Sequence changes in a nanobody modelled against a YolD-like protein

The target is a YolD-like family protein from Paenibacillus, or possibly one domain of it. The site spans the face of a helix near its N-terminus, a neighbouring strand and loop, and a short helical stretch further along the chain. The binder is a 126-residue nanobody.

Target sequence: MKSSANRENEKLAKVLSEALQDQKFIILKIYDENGDRQITGLITQIDQEFRRLKVSHEDGIDWIPLDDLLSAEIAINYTESFN

Starting nanobody sequence: QVQLQESGGGLVQAGGSLRLSCAASGGTGLISAMAWFRQAPGKAREFAAGIRWSGGITDYEDSVKGRFTISRDNAKNTMYLQMNSLKPEDTAVYYCAALNVLRKVSSLREPEYDYWGKGTQVTVSS

The two are predicted to dock like this:
Amino acid sequence: MKSSANRENEKLAKVLSEALQDQKFIILKIYDENGDRQITGLITQIDQEFRRLKVSHEDGIDWIPLDDLLSAEIAINYTESFN
Amino acid sequence: QVQLQESGGGLVQAGGSLRLSCAASGGTGLISAMAWFRQAPGKAREFAAGIRWSGGITDYEDSVKGRFTISRDNAKNTMYLQMNSLKPEDTAVYYCAALNVLRKVSSLREPEYDYWGKGTQVTVSS
Repeated sequence: MKSSANRENEKLAKVLSEALQDQKFIILKIYDENGDRQITGLITQIDQEFRRLKVSHEDGIDWIPLDDLLSAEIAINYTESFN
Repeated sequence: QVQLQESGGGLVQAGGSLRLSCAASGGTGLISAMAWFRQAPGKAREFAAGIRWSGGITDYEDSVKGRFTISRDNAKNTMYLQMNSLKPEDTAVYYCAALNVLRKVSSLREPEYDYWGKGTQVTVSS
């Protein structure tokens, strides 16, 4: 494991922790062998034993393996839809 | 950010007991394991005891097994190390450490934990 990989994991952990603790909408990019997916939703659970995220989104509920997670960012701009 | 704060260190005579505490705060929902490491003067920092969040699986360095007990209070996000039958060889700075669930780690003895406290001194006199 390289030092830059650890730094990327730390950044990802900060985003996930903020999203879970503050119940903020999050944009997730997820690996799929048929092409990467993007989900916008709310993290409702992190399962440490099975290393999965439970995400509630407009199409339902998914469990996302942490190993498939490519990136995450807070969807904070959705609260600024008025201007 | 996860922050770890140790307490409970001090001076004790050989054969005595101490209880260390490590309080975790700031984004603790991603912590998957916690551990105590120790560093004696002039020595490398080494694993002493660890505990997984789920299932409560523990591991101990051989030299402390049977004398030290690691535990966790889920409600307080606090890990404890009960240290009994202390020996002068146990003199060290004790560090609290935590792993985040994003790490693919198969052992509690991982030397590079993600989060570290500042340490608390334990001194055991003869």

Both chains are numbered sequentially, without an antibody numbering scheme. All structures and binding changes described here are computational predictions, not experimental observations.

At the start, L30 in the binder's CDR1 lies against target A13, L16, S17 and I46, and S54 in CDR2 touches target E49. In CDR3, V101 and L102 form backbone hydrogen bonds to target R51, while K104 makes a salt bridge with target D67. Each mutant is made from, and compared with, the best design so far, called the working design.

The first mutant carries L102->Q in CDR3, and predicted affinity falls. The leucine sits among target N9, L12, A13, L16 and L66, whereas the mutant cannot be placed reliably. A polar amide probably suits this largely hydrophobic patch poorly, and the leucine stays.

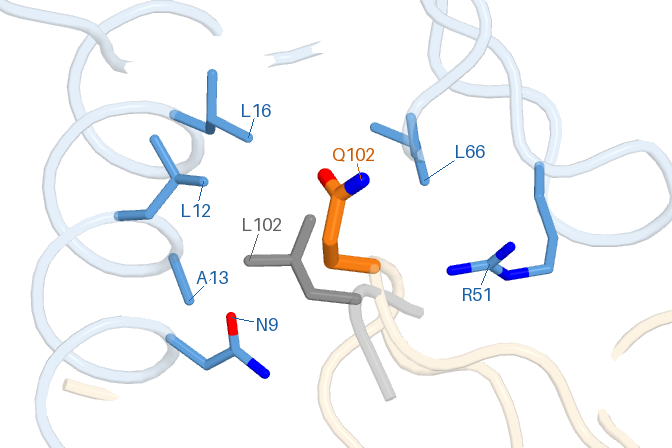
L102->Q overlaid on the earlier pose near target L12, A13, L16 and L66, with the old side chain gray, the new one orange and target residues blue. In every panel, a dashed line is a polar contact in that particular model; a bond that most other predictions lack is treated as absent in the text.

With G26->D in CDR1 and S54->R in CDR2, computed binding is about the same. G26 only grazes target Q21, and S54 rests on target E49. Arginine could in principle pair with that glutamate, but the mutant's pose is too uncertain to show it. Neither change is kept.

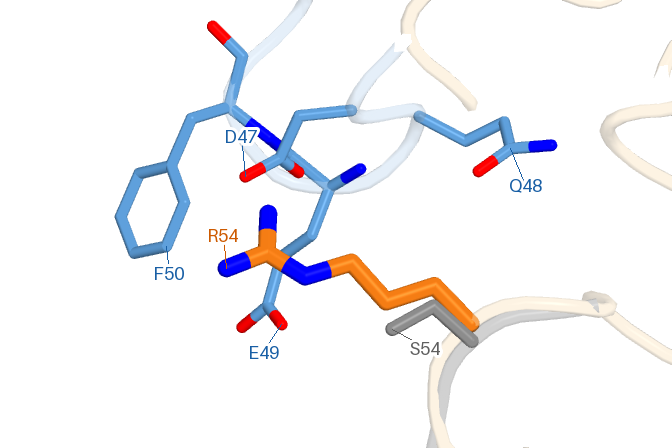
S54->R overlaid on the earlier pose beside target D47, Q48, E49 and F50.

Combining S32->T in CDR1 with R103->K in CDR3 leaves predicted affinity essentially level. S32 has no lasting contact, and R103 merely brushes target N6, N9 and R51. The mutant's contacts are unresolved, but conservative changes at such peripheral positions would be expected to matter little. Both are dropped.

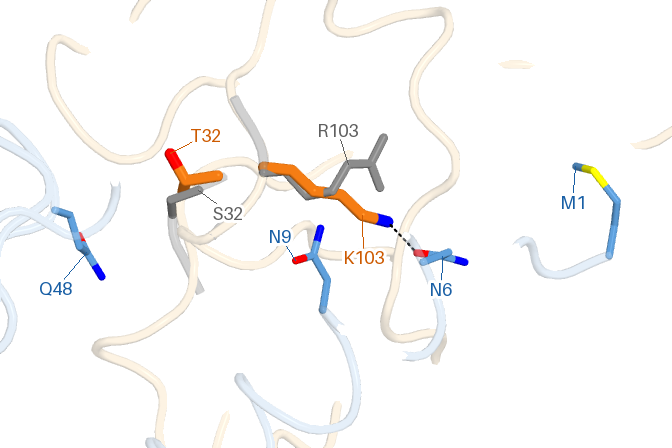
R103->K and S32->T with target M1, N6, N9 and Q48.

The CDR1 pair G29->K and S32->G is predicted to boost binding. Position 29 gives up a backbone hydrogen bond to target Q48 and instead lies against target L20, plausibly through the lysine's hydrocarbon stem. Position 32 still has no stable contact. Binder T28 now hydrogen-bonds to target Q48, and binder S54 and G55 to target E49. The K104 salt bridge is lost, as is packing of binder L30 on target L16 and binder V101 on target Q48. The two changes cannot be credited separately, and both enter the working design.

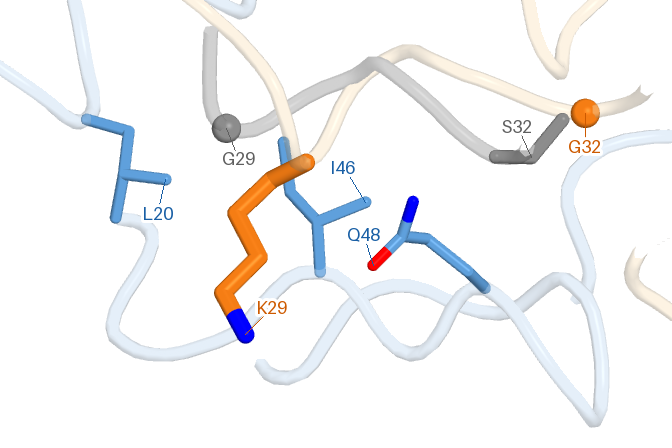
G29->K and S32->G with target L20, I46 and Q48.

After R103->G in CDR3, computed binding goes down. In the current working design the arginine packs against and hydrogen-bonds to target N6, while glycine only skims target R51. Binder R72 also loses a salt bridge with target E49, and binder K104 leaves target D67. The long polar side chain seems useful here, so it is retained.

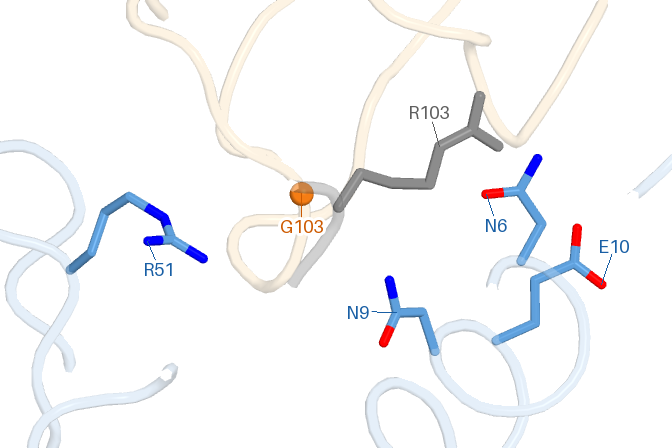
R103->G with target N6, N9, E10 and R51.

The CDR3 mutant V101->P is less likely to bind, by the model. Valine touches target L66 and hydrogen-bonds through its backbone to target R51, but no dependable pose emerges with proline. Its ring restricts the backbone and may distort this part of the loop. The change is not adopted.

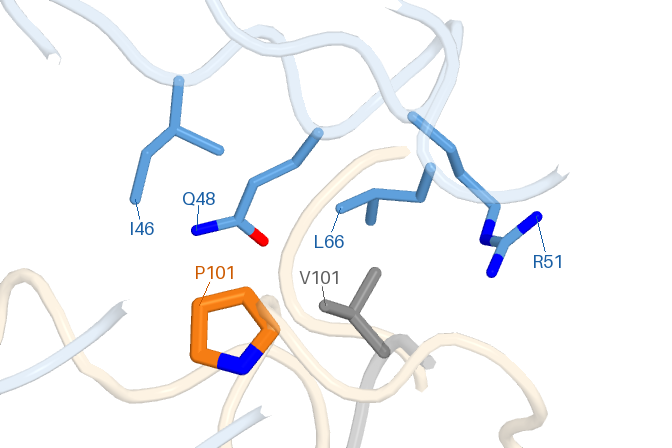
V101->P with target I46, Q48, R51 and L66.

When I31->G in CDR1 accompanies S54->G in CDR2, predicted affinity falls sharply. The I31 backbone bonds to target Q48, and S54 bonds to the backbone of target E49; the mutant's placement is uncertain. The glycines remove the serine hydroxyl and may loosen both loops, though the blame cannot be divided. The working design stands.

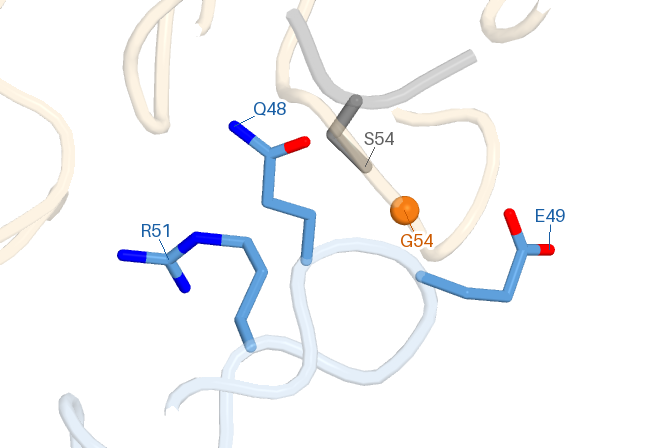
S54->G with target Q48, E49 and R51.

N100->V in CDR3 is predicted to diminish binding greatly. The asparagine lies against target A13, and the valine mutant has no trustworthy pose. That contact alone does not explain so large an effect, although a branched, nonpolar residue may fit badly near the polar target N9 and E10. Asparagine stays.

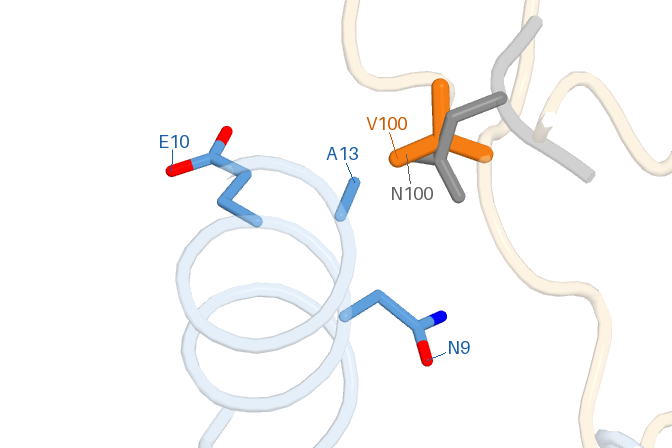
N100->V with target N9, E10 and A13.

With W53->F in CDR2, predicted affinity rises substantially. Both aromatic rings rest on target Q48. Elsewhere, binder L102 gains a backbone hydrogen bond to target R51 and binder D114 meets target E10, while binder G55 and R72 lose their interactions with target E49. The smaller ring may let the loops settle better, though the contacts do not fully account for the gain. This mutant becomes the working design.

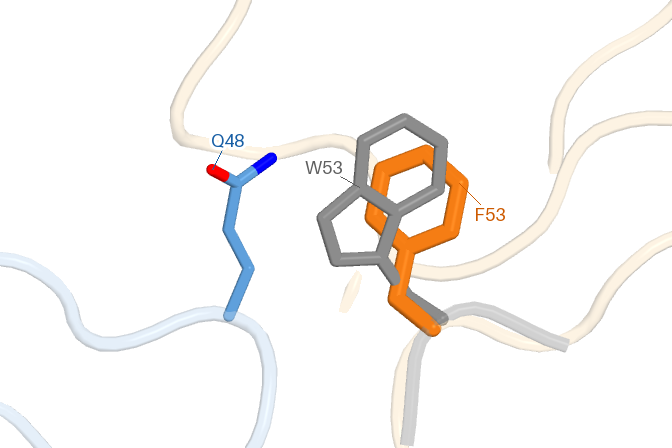
W53->F beside target Q48.

For S54->D in CDR2 together with N100->Q in CDR3, computed binding goes down steeply. Aspartate still touches target R51 but loses the serine's hydrogen bond to the backbone of target E49, and it brings negative charge near that glutamate. The longer glutamine trades packing on target A13 for glancing contacts with target N9, E10 and A13. Binder L102 also loses its bond to target R51. Either change could be responsible, and neither is kept.

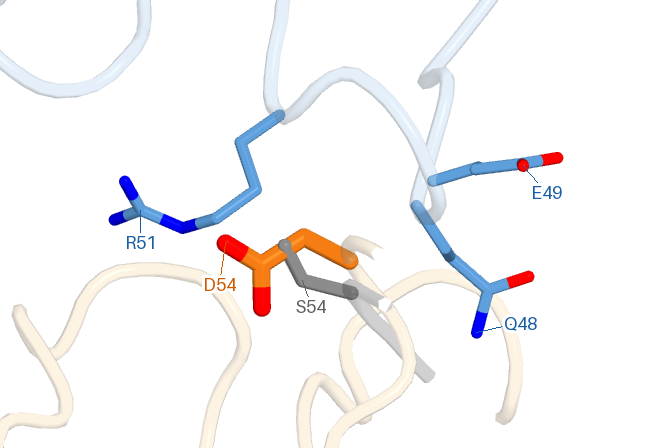
S54->D with target Q48, E49 and R51.

The CDR3 changes L102->A and E112->D together lower predicted affinity. Alanine keeps the backbone bond to target R51 and touches target L12 and A13, but no longer reaches N9, L16 or L66. The shorter aspartate loses the glutamate's hold on target M1, K2 and S3. New contacts, including a hydrogen bond from binder N100 to target S17, apparently do not compensate for the lost reach. Both changes are discarded.

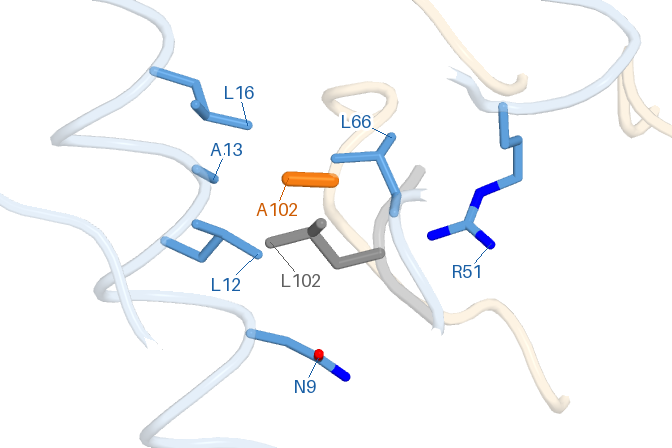
L102->A with target N9, L12, A13, L16, R51 and L66.

S54->P in CDR2 makes the nanobody less likely to bind, by the model. Proline lies against target E49 and R51 but cannot donate a hydrogen bond to the E49 backbone as serine does. Binder G55 gains a bond to target E49, yet binder F53 comes away from target Q48, suggesting a shifted loop. Serine remains.

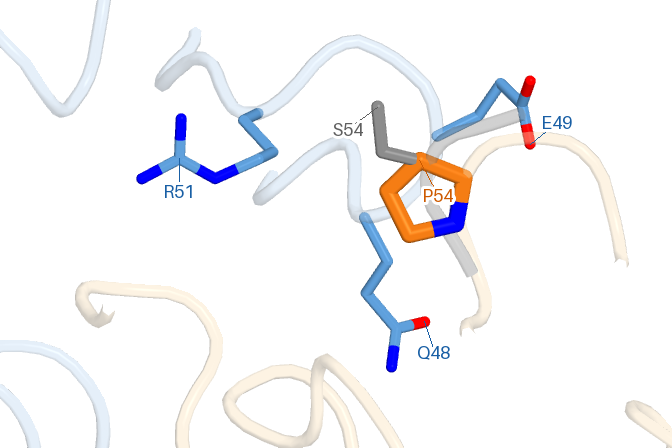
S54->P with target Q48, E49 and R51.

Pairing K29->G in CDR1 with V101->I in CDR3 is predicted to diminish binding. Lysine packs against target L20 and I46, whereas glycine makes only faint contact with target I46 and Q48. Isoleucine preserves the valine's contacts and adds target Q48, but binder L102 loses its bond to target R51. The missing lysine is a plausible cause, although it is not isolated. The pair is set aside.

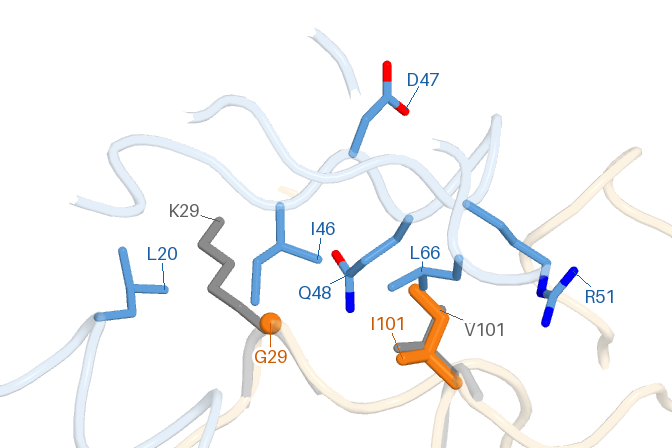
V101->I and K29->G with target L20, I46, D47, Q48, R51 and L66.

With E110->Q in CDR3, computed binding holds roughly steady. Neither residue engages the target consistently, so the charge here appears unimportant. The working design is unchanged.

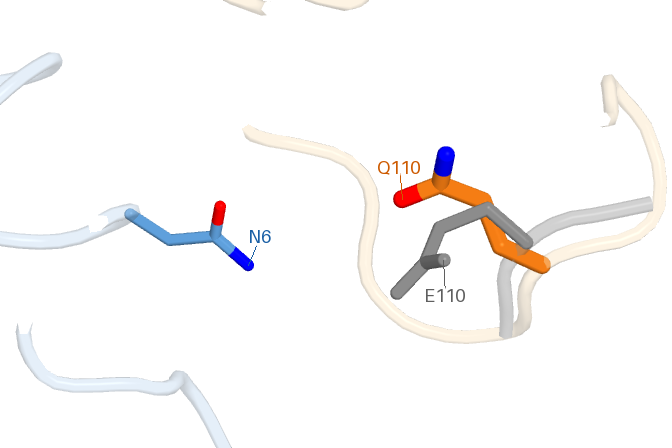
E110->Q shown with target N6.

Y115->L in CDR3 has little effect on predicted affinity. Tyrosine just grazes target A13 and leucine makes no lasting contact, so there is little to lose. The change is not carried forward.

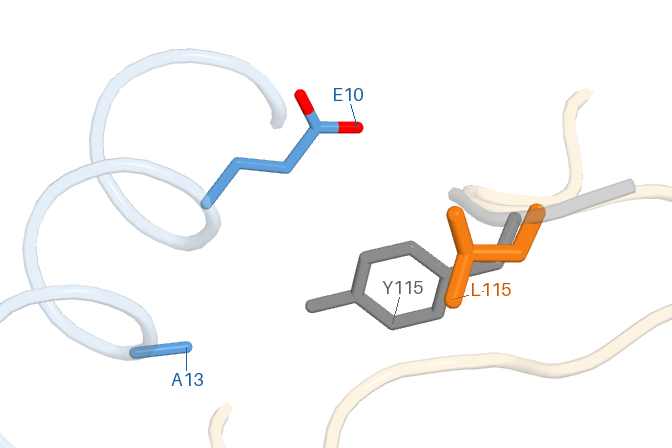
Y115->L with target E10 and A13.

For V101->L with Y115->W, both in CDR3, computed binding goes up. Leucine keeps the backbone bond to target R51 and the packing on R51 and L66, and also reaches target Q48. Tryptophan only brushes target E10. Binder N100 gains a hydrogen bond to the backbone of target N9, and binder G55 one to target E49, while binder E112 and D114 give up some contacts. Leucine looks the likelier contributor, but it is not tested alone, and isoleucine also reached Q48 in a mutant that fared worse. Both changes join the working design.

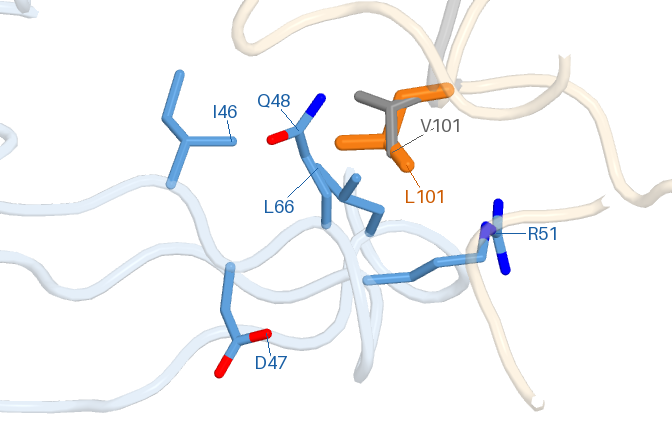
V101->L with target I46, D47, Q48, R51 and L66.

The CDR3 mutant with N100->T and L101->S is much less likely to bind, by the model. Asparagine had bonded to the backbone of target N9, and leucine had covered target Q48, R51 and L66; the mutant cannot be positioned with confidence. Threonine branches close to the backbone, like the valine tried earlier at 100, and serine removes hydrophobic bulk. Either may contribute, and neither is kept.

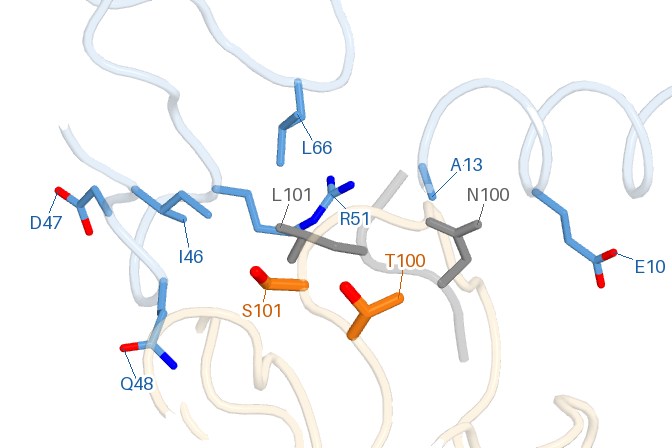
L101->S and N100->T with target E10, A13, I46, D47, Q48, R51 and L66.

The best design overall carries G29->K, S32->G, W53->F, V101->L and Y115->W. Its predicted binding is far better than that of the starting nanobody, and its interface is modelled with confidence.

Final nanobody sequence: QVQLQESGGGLVQAGGSLRLSCAASGGTKLIGAMAWFRQAPGKAREFAAGIRFSGGITDYEDSVKGRFTISRDNAKNTMYLQMNSLKPEDTAVYYCAALNLLRKVSSLREPEYDWWGKGTQVTVSS

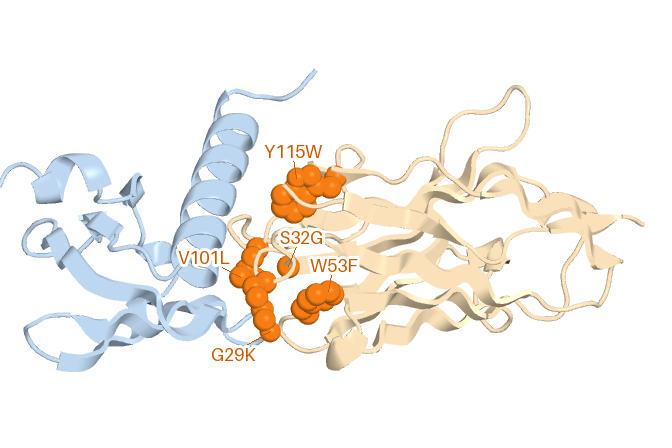
The final complex, with the target pale blue, the binder pale orange and side chains that differ from the start as orange spheres.

Against this target, the predictions favor hydrophobic side chains over the helix face and the surface beside it. Binder L102 covers target L12, A13 and L66, binder L101 covers target Q48, R51 and L66, and binder L30 and the long K29 side chain cover the region of target L16, L20 and I46. Hydrogen bonds complete the interface: the backbones of binder 101 and 102 engage target R51, those of 28 and 31 engage target Q48, and binder S54 and G55 engage target E49. The predictions also favor phenylalanine over tryptophan at binder position 53, asparagine at 100 and a long basic residue at 103.

They disfavor proline at binder positions 54 and 101, glutamine at 102, glycine at 103 and valine at 100. Shrinking the side chain at 29, 31, 54, 101 or 102, or placing an acid at 54, also looks risky, although that evidence comes from paired changes. Binder positions 110 and 115 appear tolerant of the substitutions tried.